Designing a minibinder against a Rhodospirillales ferredoxin

The site on this ferredoxin from Rhodospirillales poses a mixed chemical problem. Its helices present a spread of aspartates and glutamates alongside aliphatic side chains, a methionine and a tryptophan. A binder has to cover the nonpolar surface while accommodating charges that are costly to take out of water.

Target sequence: MPLSDCIDACELAHRACTESVIHGMQQGGSAAEWELVQLLLDCADINETAADFMLRSSRLHHLTCQVAAEVSDKCASACEKLAKEDVRLKECAEACRRAATACRKTIKN

Starting binder, a helical protein of 82 residues: SPSPEMRKKINDARIEHKKELAEFLLEQKDKLSPEDKEKLERAIDILDNAEEKAEELSPEEKQAVSATVKAVVGEVLKSLLQ

Predicted starting complex, target first:
């Protein structure tokens, strides 16, 4: 199911972004930089919201998916820039890219 | 539309994850205000009750529980990051 794939991707990105904030609290360094943390929080929020709209079959889900796609790409770019050798941030970036791609496919419908 | 099984999967996972997050934040004892500690303890109680009654709650009710706790946990998390 195409919509179910998007829900799963958004849920994964939501969890990955949240866990990356926790990771920064524990490790410090670039993972704790406020600009990144703010973006992780935004990305976590919008992906959870996008998943919620889709779970409720909201007619407005394409709007939240549009925002989620854009925020997820920005979050992924920030994680990639700061990741260096940080596996947690690399995995977060991958989850965010997957969510952005899935959301864009959903918008086209 | 999303299947009932998918709604159950996502809702149950969210409740479990929010509980894990709330418990992690509660472990930050030296950084928590008394108000934030009480908020987290209440959130954990709500989530524990939802897990205990999981078979009785509708998907909508589970989602409402998760949303209520999300606001509380998010506020505490942001407070700790500042």
């Amino acid at each position: 199911m195409p919509l179910s794939d998007c829900i799963d991707a958004c849920e994964l990105a939501h969890r990955a972004c949240t866990e990356s904030v926790i990771h920064g609290m524990q490790q410090g360094g670039s993972a704790a930089e406020w600009e990144l943390v703010q973006l992780l929080l935004d990305c976590a929020d919008i992906n959870e919201t996008a998943a919620d709209f889709m779970l409720r079959s909201s007619r407005l889900h394409h709007l939240t998916c549009q925002v989620a796609a854009e925020v997820s790409d920005k979050c992924a770019s920030a994680c990639e820039k700061l990741a260096k050798e940080d596996v947690r941030l690399k995995e977060c970036a991958e989850a965010c890219r997957r969510a952005a791609t899935a959301c864009r496919k959903t918008i086209k419908n | 539309s999303p299947s009932p099984e998918m709604r159950k999967k996502i809702n149950d996972a969210r409740i479990e994850h929010k509980k894990e997050l709330a418990e992690f934040l509660l472990e930050q004892k030296d950084k928590l205000s008394p108000e934030d500690k009480e908020k987290l303890e209440r959130a954990i109680d709500i989530l524990d009750n939802a897990e205990e009654k999981a078979e009785e709650l509708s998907p909508e009710e589970k989602q409402a529980v998760s949303a209520t706790v999300k606001a509380v946990v998010g506020e505490v998390l942001k407070s700790l990051l500042q």

All structures here are computed rather than measured, as is every verdict on whether a mutation strengthens, weakens or preserves binding. Mutations are always in the binder, and each variant is compared with the parent sequence, meaning the best design up to that point. Mutations carry forward only when their variant becomes the parent.

1. R7W replaces a helix 1 arginine that only grazes target Leu55. This variant is predicted to be a weaker binder than the parent sequence. It cannot be placed reliably on the target, so there are no new contacts to interpret, though a rigid indole may be hard to accommodate here.

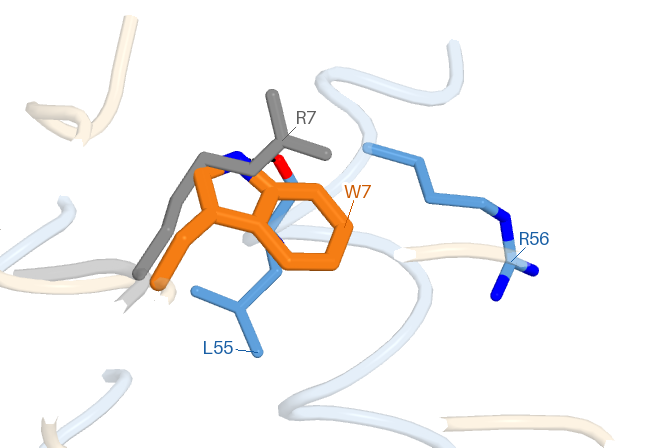
R7W, with the old side chain in gray, the new one in orange, and target Leu55 and Arg56 in blue. The close-ups each come from a single predicted structure, whose polar contacts are dashed; the description keeps to bonds found in a majority of the models.

2. L80I changes a helix 3 leucine that rests against target Met25. It would seem that L80I leaves predicted affinity higher, and this variant becomes the parent. Ile80 itself only brushes Met25, but binder Leu25 now meets that methionine and binder Leu77 reaches target Leu41, while a salt bridge to target Asp8 is lost. The benefit probably comes from neighbours repacking around the β-branched side chain.

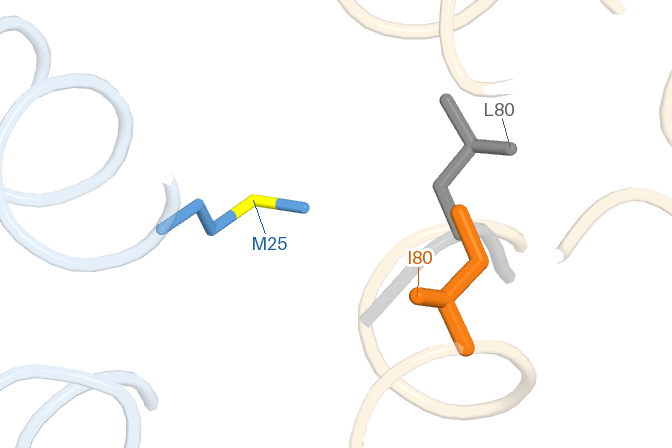
L80I beside target Met25.

3. L81M alters a helix 3 leucine lying against target Met25, Trp34 and Val37. Compared with the parent sequence, its modelled binding is judged worse. Methionine keeps the same partners, although binder Lys78 loses touch with target Trp34. That loss, or the cost of ordering a more flexible side chain, may account for the drop.

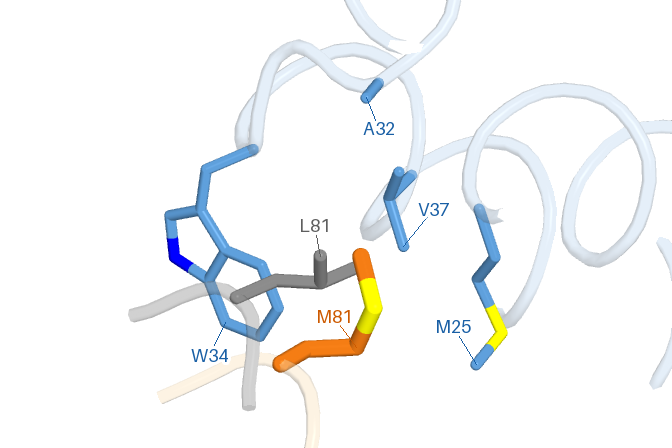
L81M among target Met25, Ala32, Trp34 and Val37.

4. L77F enlarges a helix 3 leucine that contacts target Val21, Met25 and Leu41. The variant is predicted to be no different from the parent sequence in binding, and the parent stays. The ring adds target Ile22 to those partners, but binder Leu25 leaves target Met25 and binder Lys78 leaves target Trp34. Gains and losses plausibly cancel.

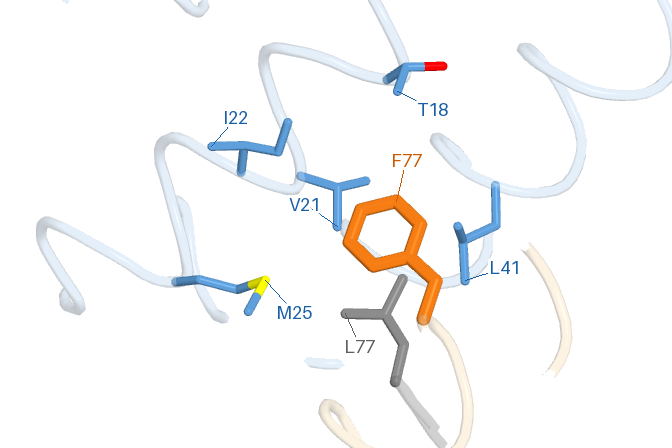
L77F with target Thr18, Val21, Ile22, Met25 and Leu41.

5. F24V and L77K come together. Binder Phe24, on helix 1, covers target Ile22, Met25 and Gln26, while binder Leu77 meets target Val21, Met25 and Leu41. The pair appears to leave computed affinity far lower, and no dependable bound structure emerges. Shrinking an aromatic contact and putting a charge against nonpolar surface could each hurt, but their effects cannot be separated.

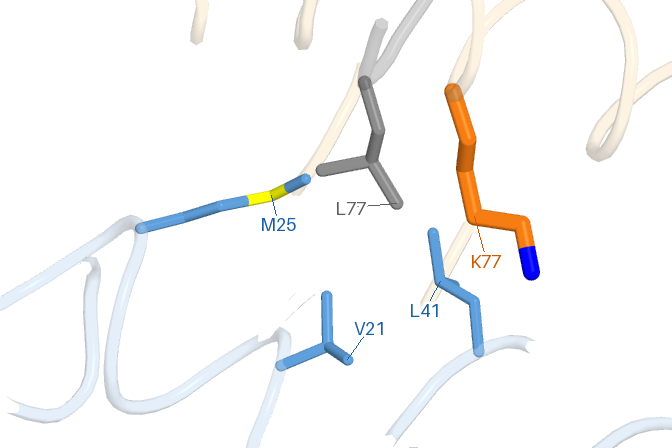
L77K with target Val21, Met25 and Leu41.

6. R14E and F24M both alter helix 1. Binder Arg14 forms salt bridges with target Glu11, Glu48 and Asp52 and hydrogen bonds to the Glu48 backbone, while binder Phe24 covers target Ile22, Met25 and Gln26. Against the parent sequence, predicted binding is judged much worse. The complex is too uncertain to read. Repulsion between the new glutamate and the acidic cluster is a likely cause, though losing the ring may contribute.

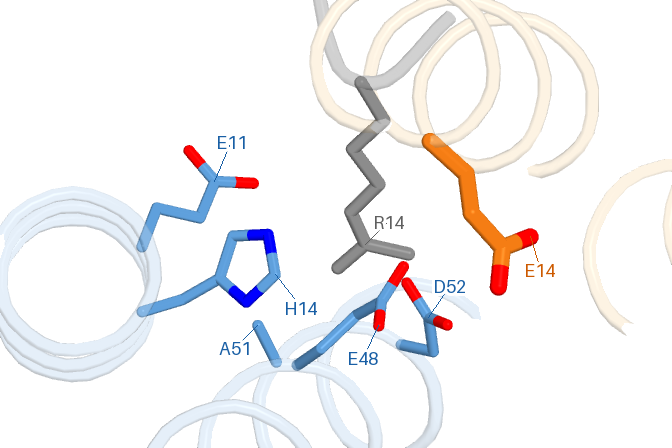
R14E with target Glu11, His14, Glu48, Ala51 and Asp52.

7. L25F and Q63Y replace a helix 1 leucine touching target Met25 and a helix 3 glutamine hydrogen bonded to target Asp52. This variant is expected to bind more weakly than the parent sequence. Phe25 lies against target Trp34 and Leu41 instead, Tyr63 hardly reaches Asp52, and binder Arg14 loses its backbone hydrogen bond. The added bulk may shift the binder's seating, but neither mutation can be singled out.

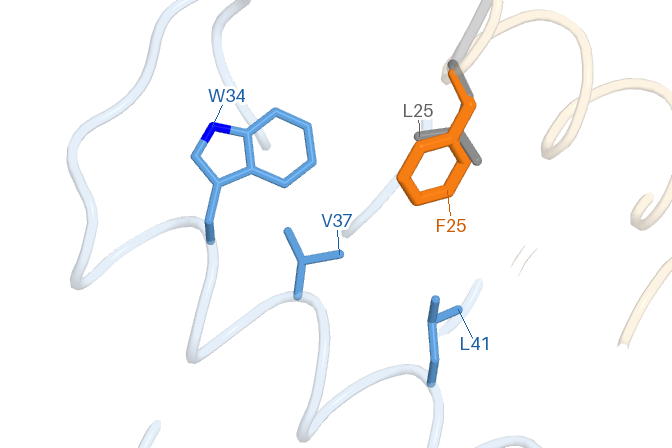
L25F with target Trp34, Val37 and Leu41, the old binder superimposed on the new pose.

8. K18T removes a helix 1 lysine that pairs with target Glu48. It would seem that K18T leaves modelled affinity lower. Threonine finds no lasting partner, and binder Gln63 loses its hydrogen bond to target Asp52. Salt bridges appear elsewhere, to target Asp8 and Arg15, but apparently cannot make up for a long cationic side chain reaching Glu48.

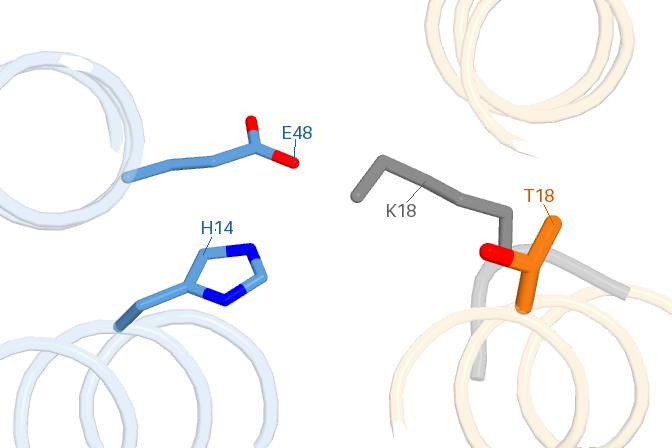
K18T near target His14 and Glu48.

9. F24I swaps the ring covering target Ile22, Met25 and Gln26 for a branched aliphatic group. Set against the parent sequence, its computed binding is judged worse. Isoleucine only skims those residues, although binder Gln28 picks up contact with target Met25. The position seems to need the reach and breadth of the ring as well as hydrophobicity.

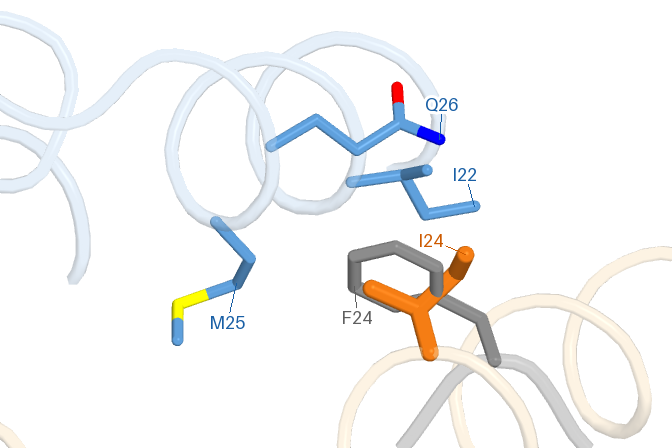
F24I facing target Ile22, Met25 and Gln26.

10. L77A trims the leucine that contacts target Val21, Met25 and Leu41. This variant is predicted to be a much stronger binder than the parent sequence, and it takes over as parent. Ala77 makes only glancing contact with target Trp34 and Val37. Elsewhere, binder Arg14 gains target His14, binder Leu21 gains target Val21, and binder Ser66 hydrogen bonds to target Glu48, while the Gln63 hydrogen bond and the Lys70 salt bridge to target Asp45 disappear. A very small residue may let the helices settle in a way that neither leucine nor phenylalanine allows.

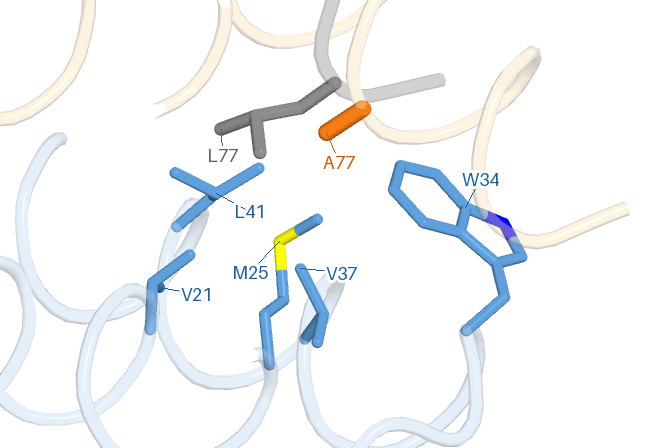
L77A with target Val21, Met25, Trp34, Val37 and Leu41.

11. M6E changes a helix 1 methionine resting on target Ser4 and Ile7. The mutation appears to leave predicted affinity far lower. Glu6 gives up that packing and sits close to target Asp8, so lost nonpolar contact and charge repulsion probably act together.

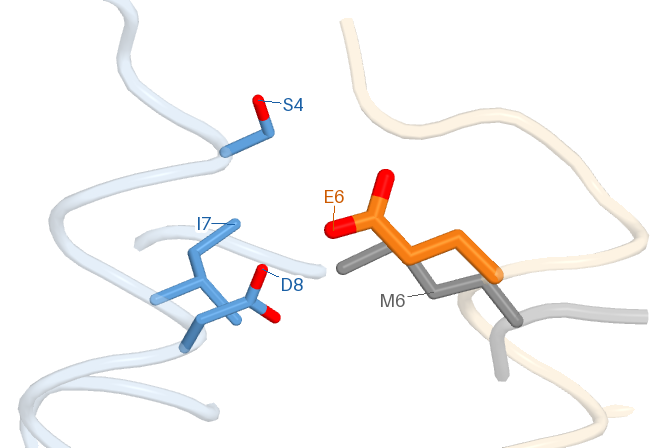
M6E beside target Ser4, Ile7 and Asp8.

12. R7K and L21M are both on helix 1. In the current parent, binder Arg7 hydrogen bonds to the backbone of target Leu55, and binder Leu21 fits against target Thr18, Val21 and Ile22. Relative to that parent, modelled binding is judged much worse. Lys7 touches Leu55 without the hydrogen bond, and Met21 loses Val21. Either loss could matter, and this variant alone cannot apportion them.

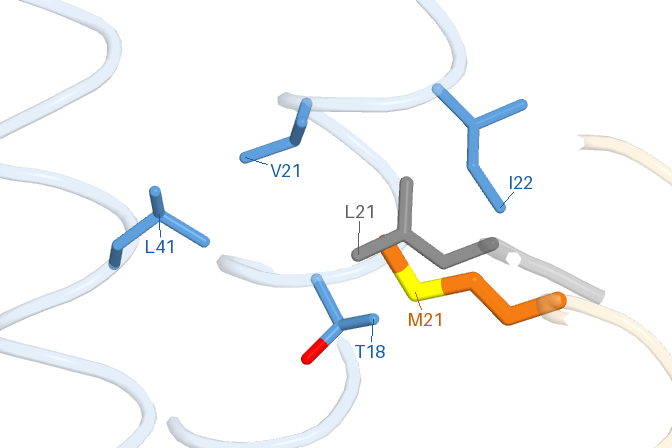
L21M with target Thr18, Val21, Ile22 and Leu41.

13. I10N replaces a helix 1 isoleucine lying against target Glu11 and Leu55. The variant is predicted to be a far weaker binder than the parent sequence. Asn10 stays against Glu11 and hydrogen bonds to it, but no longer reaches Leu55. A hydrogen bond made in competition with water is probably poor payment for that nonpolar contact.

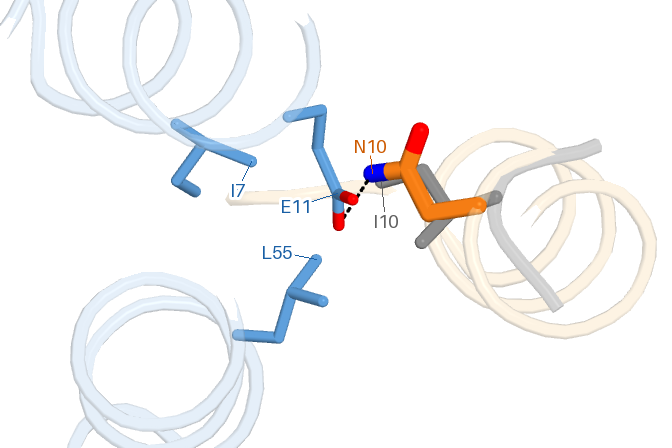
I10N among target Ile7, Glu11 and Leu55.

14. D12E and K70S change a helix 1 aspartate with no regular target partner and a helix 3 lysine that leans on target Asp45 and pairs with target Glu48. It would seem that they leave computed affinity higher, and both carry forward in the new parent. Glu12 still has no partner, while Ser70 hydrogen bonds to Asp45. Location makes the serine the likelier contributor, but neither mutation is tested alone, so the gain belongs to the pair.

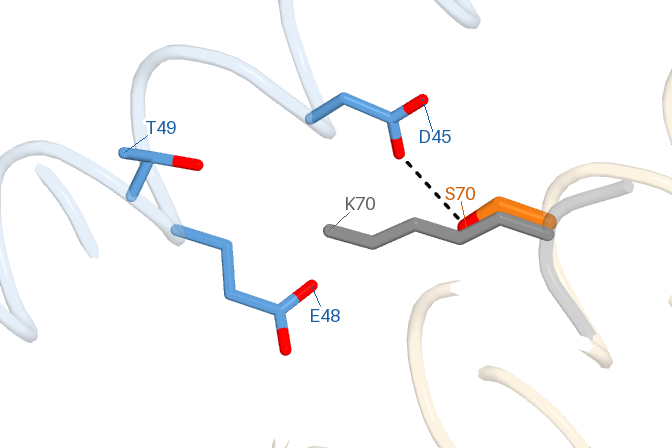
K70S with target Asp45, Glu48 and Thr49.

15. L21M now comes alone, replacing the leucine against target Thr18, Val21 and Ile22. Compared with the parent sequence, its predicted binding is judged worse. Methionine keeps the same partners, so the contacts do not explain the result. Leucine's branched, less flexible shape may simply fit better.

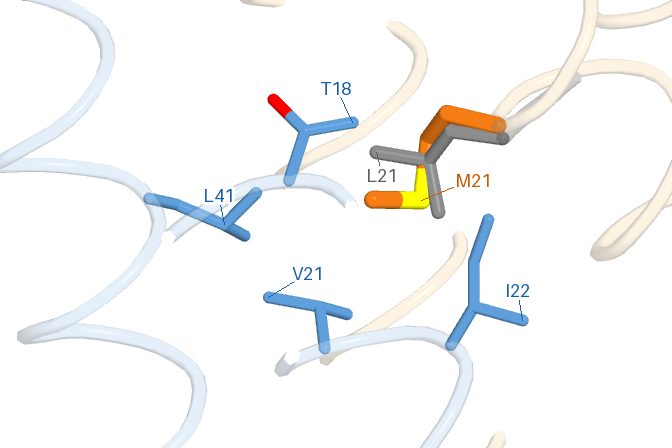
L21M near target Thr18, Val21, Ile22 and Leu41.

16. E56D shortens a helix 2 glutamate that has no persistent contact with the target. This variant is expected to be a weaker binder than the parent sequence. Asp56 makes none either, and binder Gln82 loses contact with target Trp34. The link is unclear, although aspartate's lower helix propensity could unsettle the scaffold.

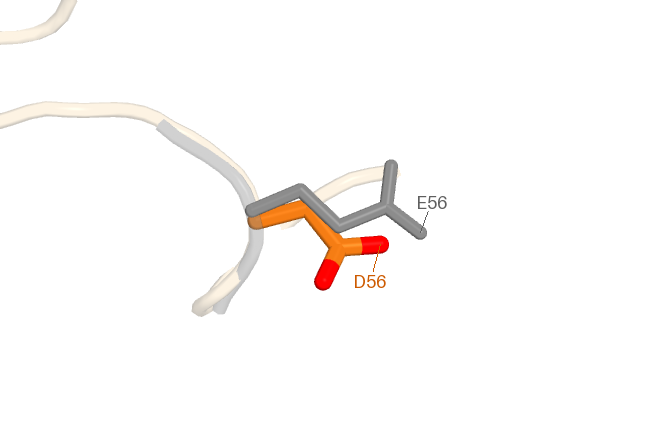
E56D, with no target residue close enough to draw.

17. K78F replaces a helix 3 lysine lying along target Trp34. The mutation appears to leave modelled affinity much lower. Phe78 turns to target Gln38 and Leu41 instead. Binder Leu21 loses target Val21, binder Leu81 loses target Ala32, and the hydrogen bond from binder Ser70 breaks, suggesting that the ring disturbs the fit well beyond its own position.

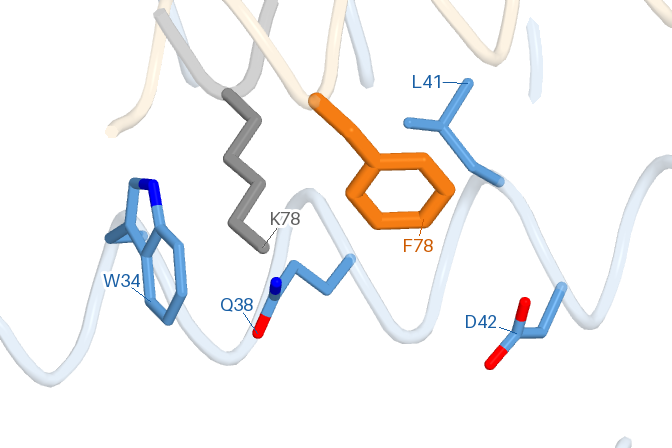
K78F with target Trp34, Gln38, Leu41 and Asp42.

18. E52K reverses the charge of a helix 2 glutamate that does not engage the target. Against the parent sequence, computed binding is judged equivalent, and the mutation is not kept. Lys52 also finds no partner, and is presumably too far from the target's acids to matter.

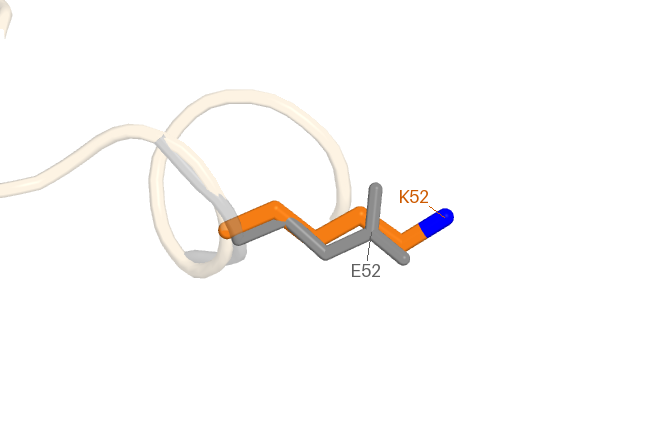
E52K, with no target residue near enough to show.

19. H17D changes a helix 1 histidine resting against target Arg15. The variant is predicted to bind about as well as the parent sequence, which is retained. Asp17 keeps that contact and adds a salt bridge to Arg15, but also lies near target Glu19. Attraction and repulsion may offset each other.

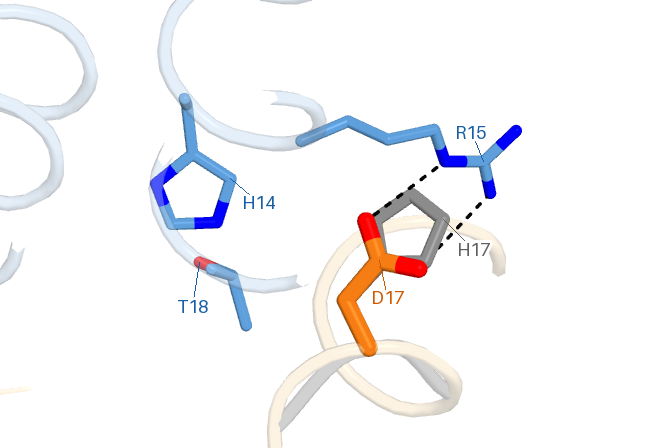
H17D with target His14, Arg15 and Thr18.

The best design overall is variant 14, which carries D12E, K70S, L77A and L80I. It is predicted to bind far better than the starting design, and its interface is modelled with confidence.

Final sequence: SPSPEMRKKINEARIEHKKELAEFLLEQKDKLSPEDKEKLERAIDILDNAEEKAEELSPEEKQAVSATVSAVVGEVAKSILQ

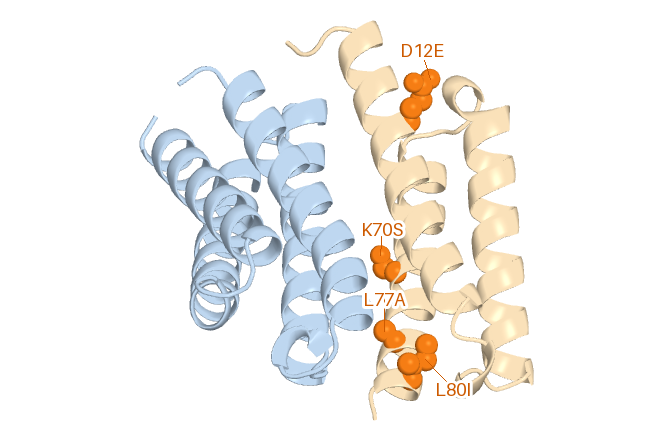
The whole final complex, with the target in pale blue, the binder in pale orange and the side chains that differ from the start as orange spheres.

So what does this target want? At its acidic cluster of Glu11, Glu48 and Asp52, the predictions favor long cationic side chains from helix 1, namely binder Arg14 and Lys18. From helix 3, small hydrogen bond donors suffice, with binder Ser66 meeting target Glu48 and binder Ser70 meeting target Asp45. Nearby, the predictions favor nonpolar binder Met6 and Ile10 over target Ile7 and Leu55 respectively, with binder Arg7 bonding to the Leu55 backbone.

On the target's hydrophobic patch, around Val21, Ile22, Met25 and Trp34, shape matters. The favored binder has leucines at 21, 25 and 81, an aromatic ring at 24, isoleucine at 80, a small alanine at 77, and Lys78 lying along the target's tryptophan.

The predictions argue against acids facing the target's acids, polar replacements at binder positions 6 and 10, methionine in place of well-seated leucines, and aromatics at 7 or 78. They also counsel care on helix 2, where even a conservative change away from the interface can lower predicted binding.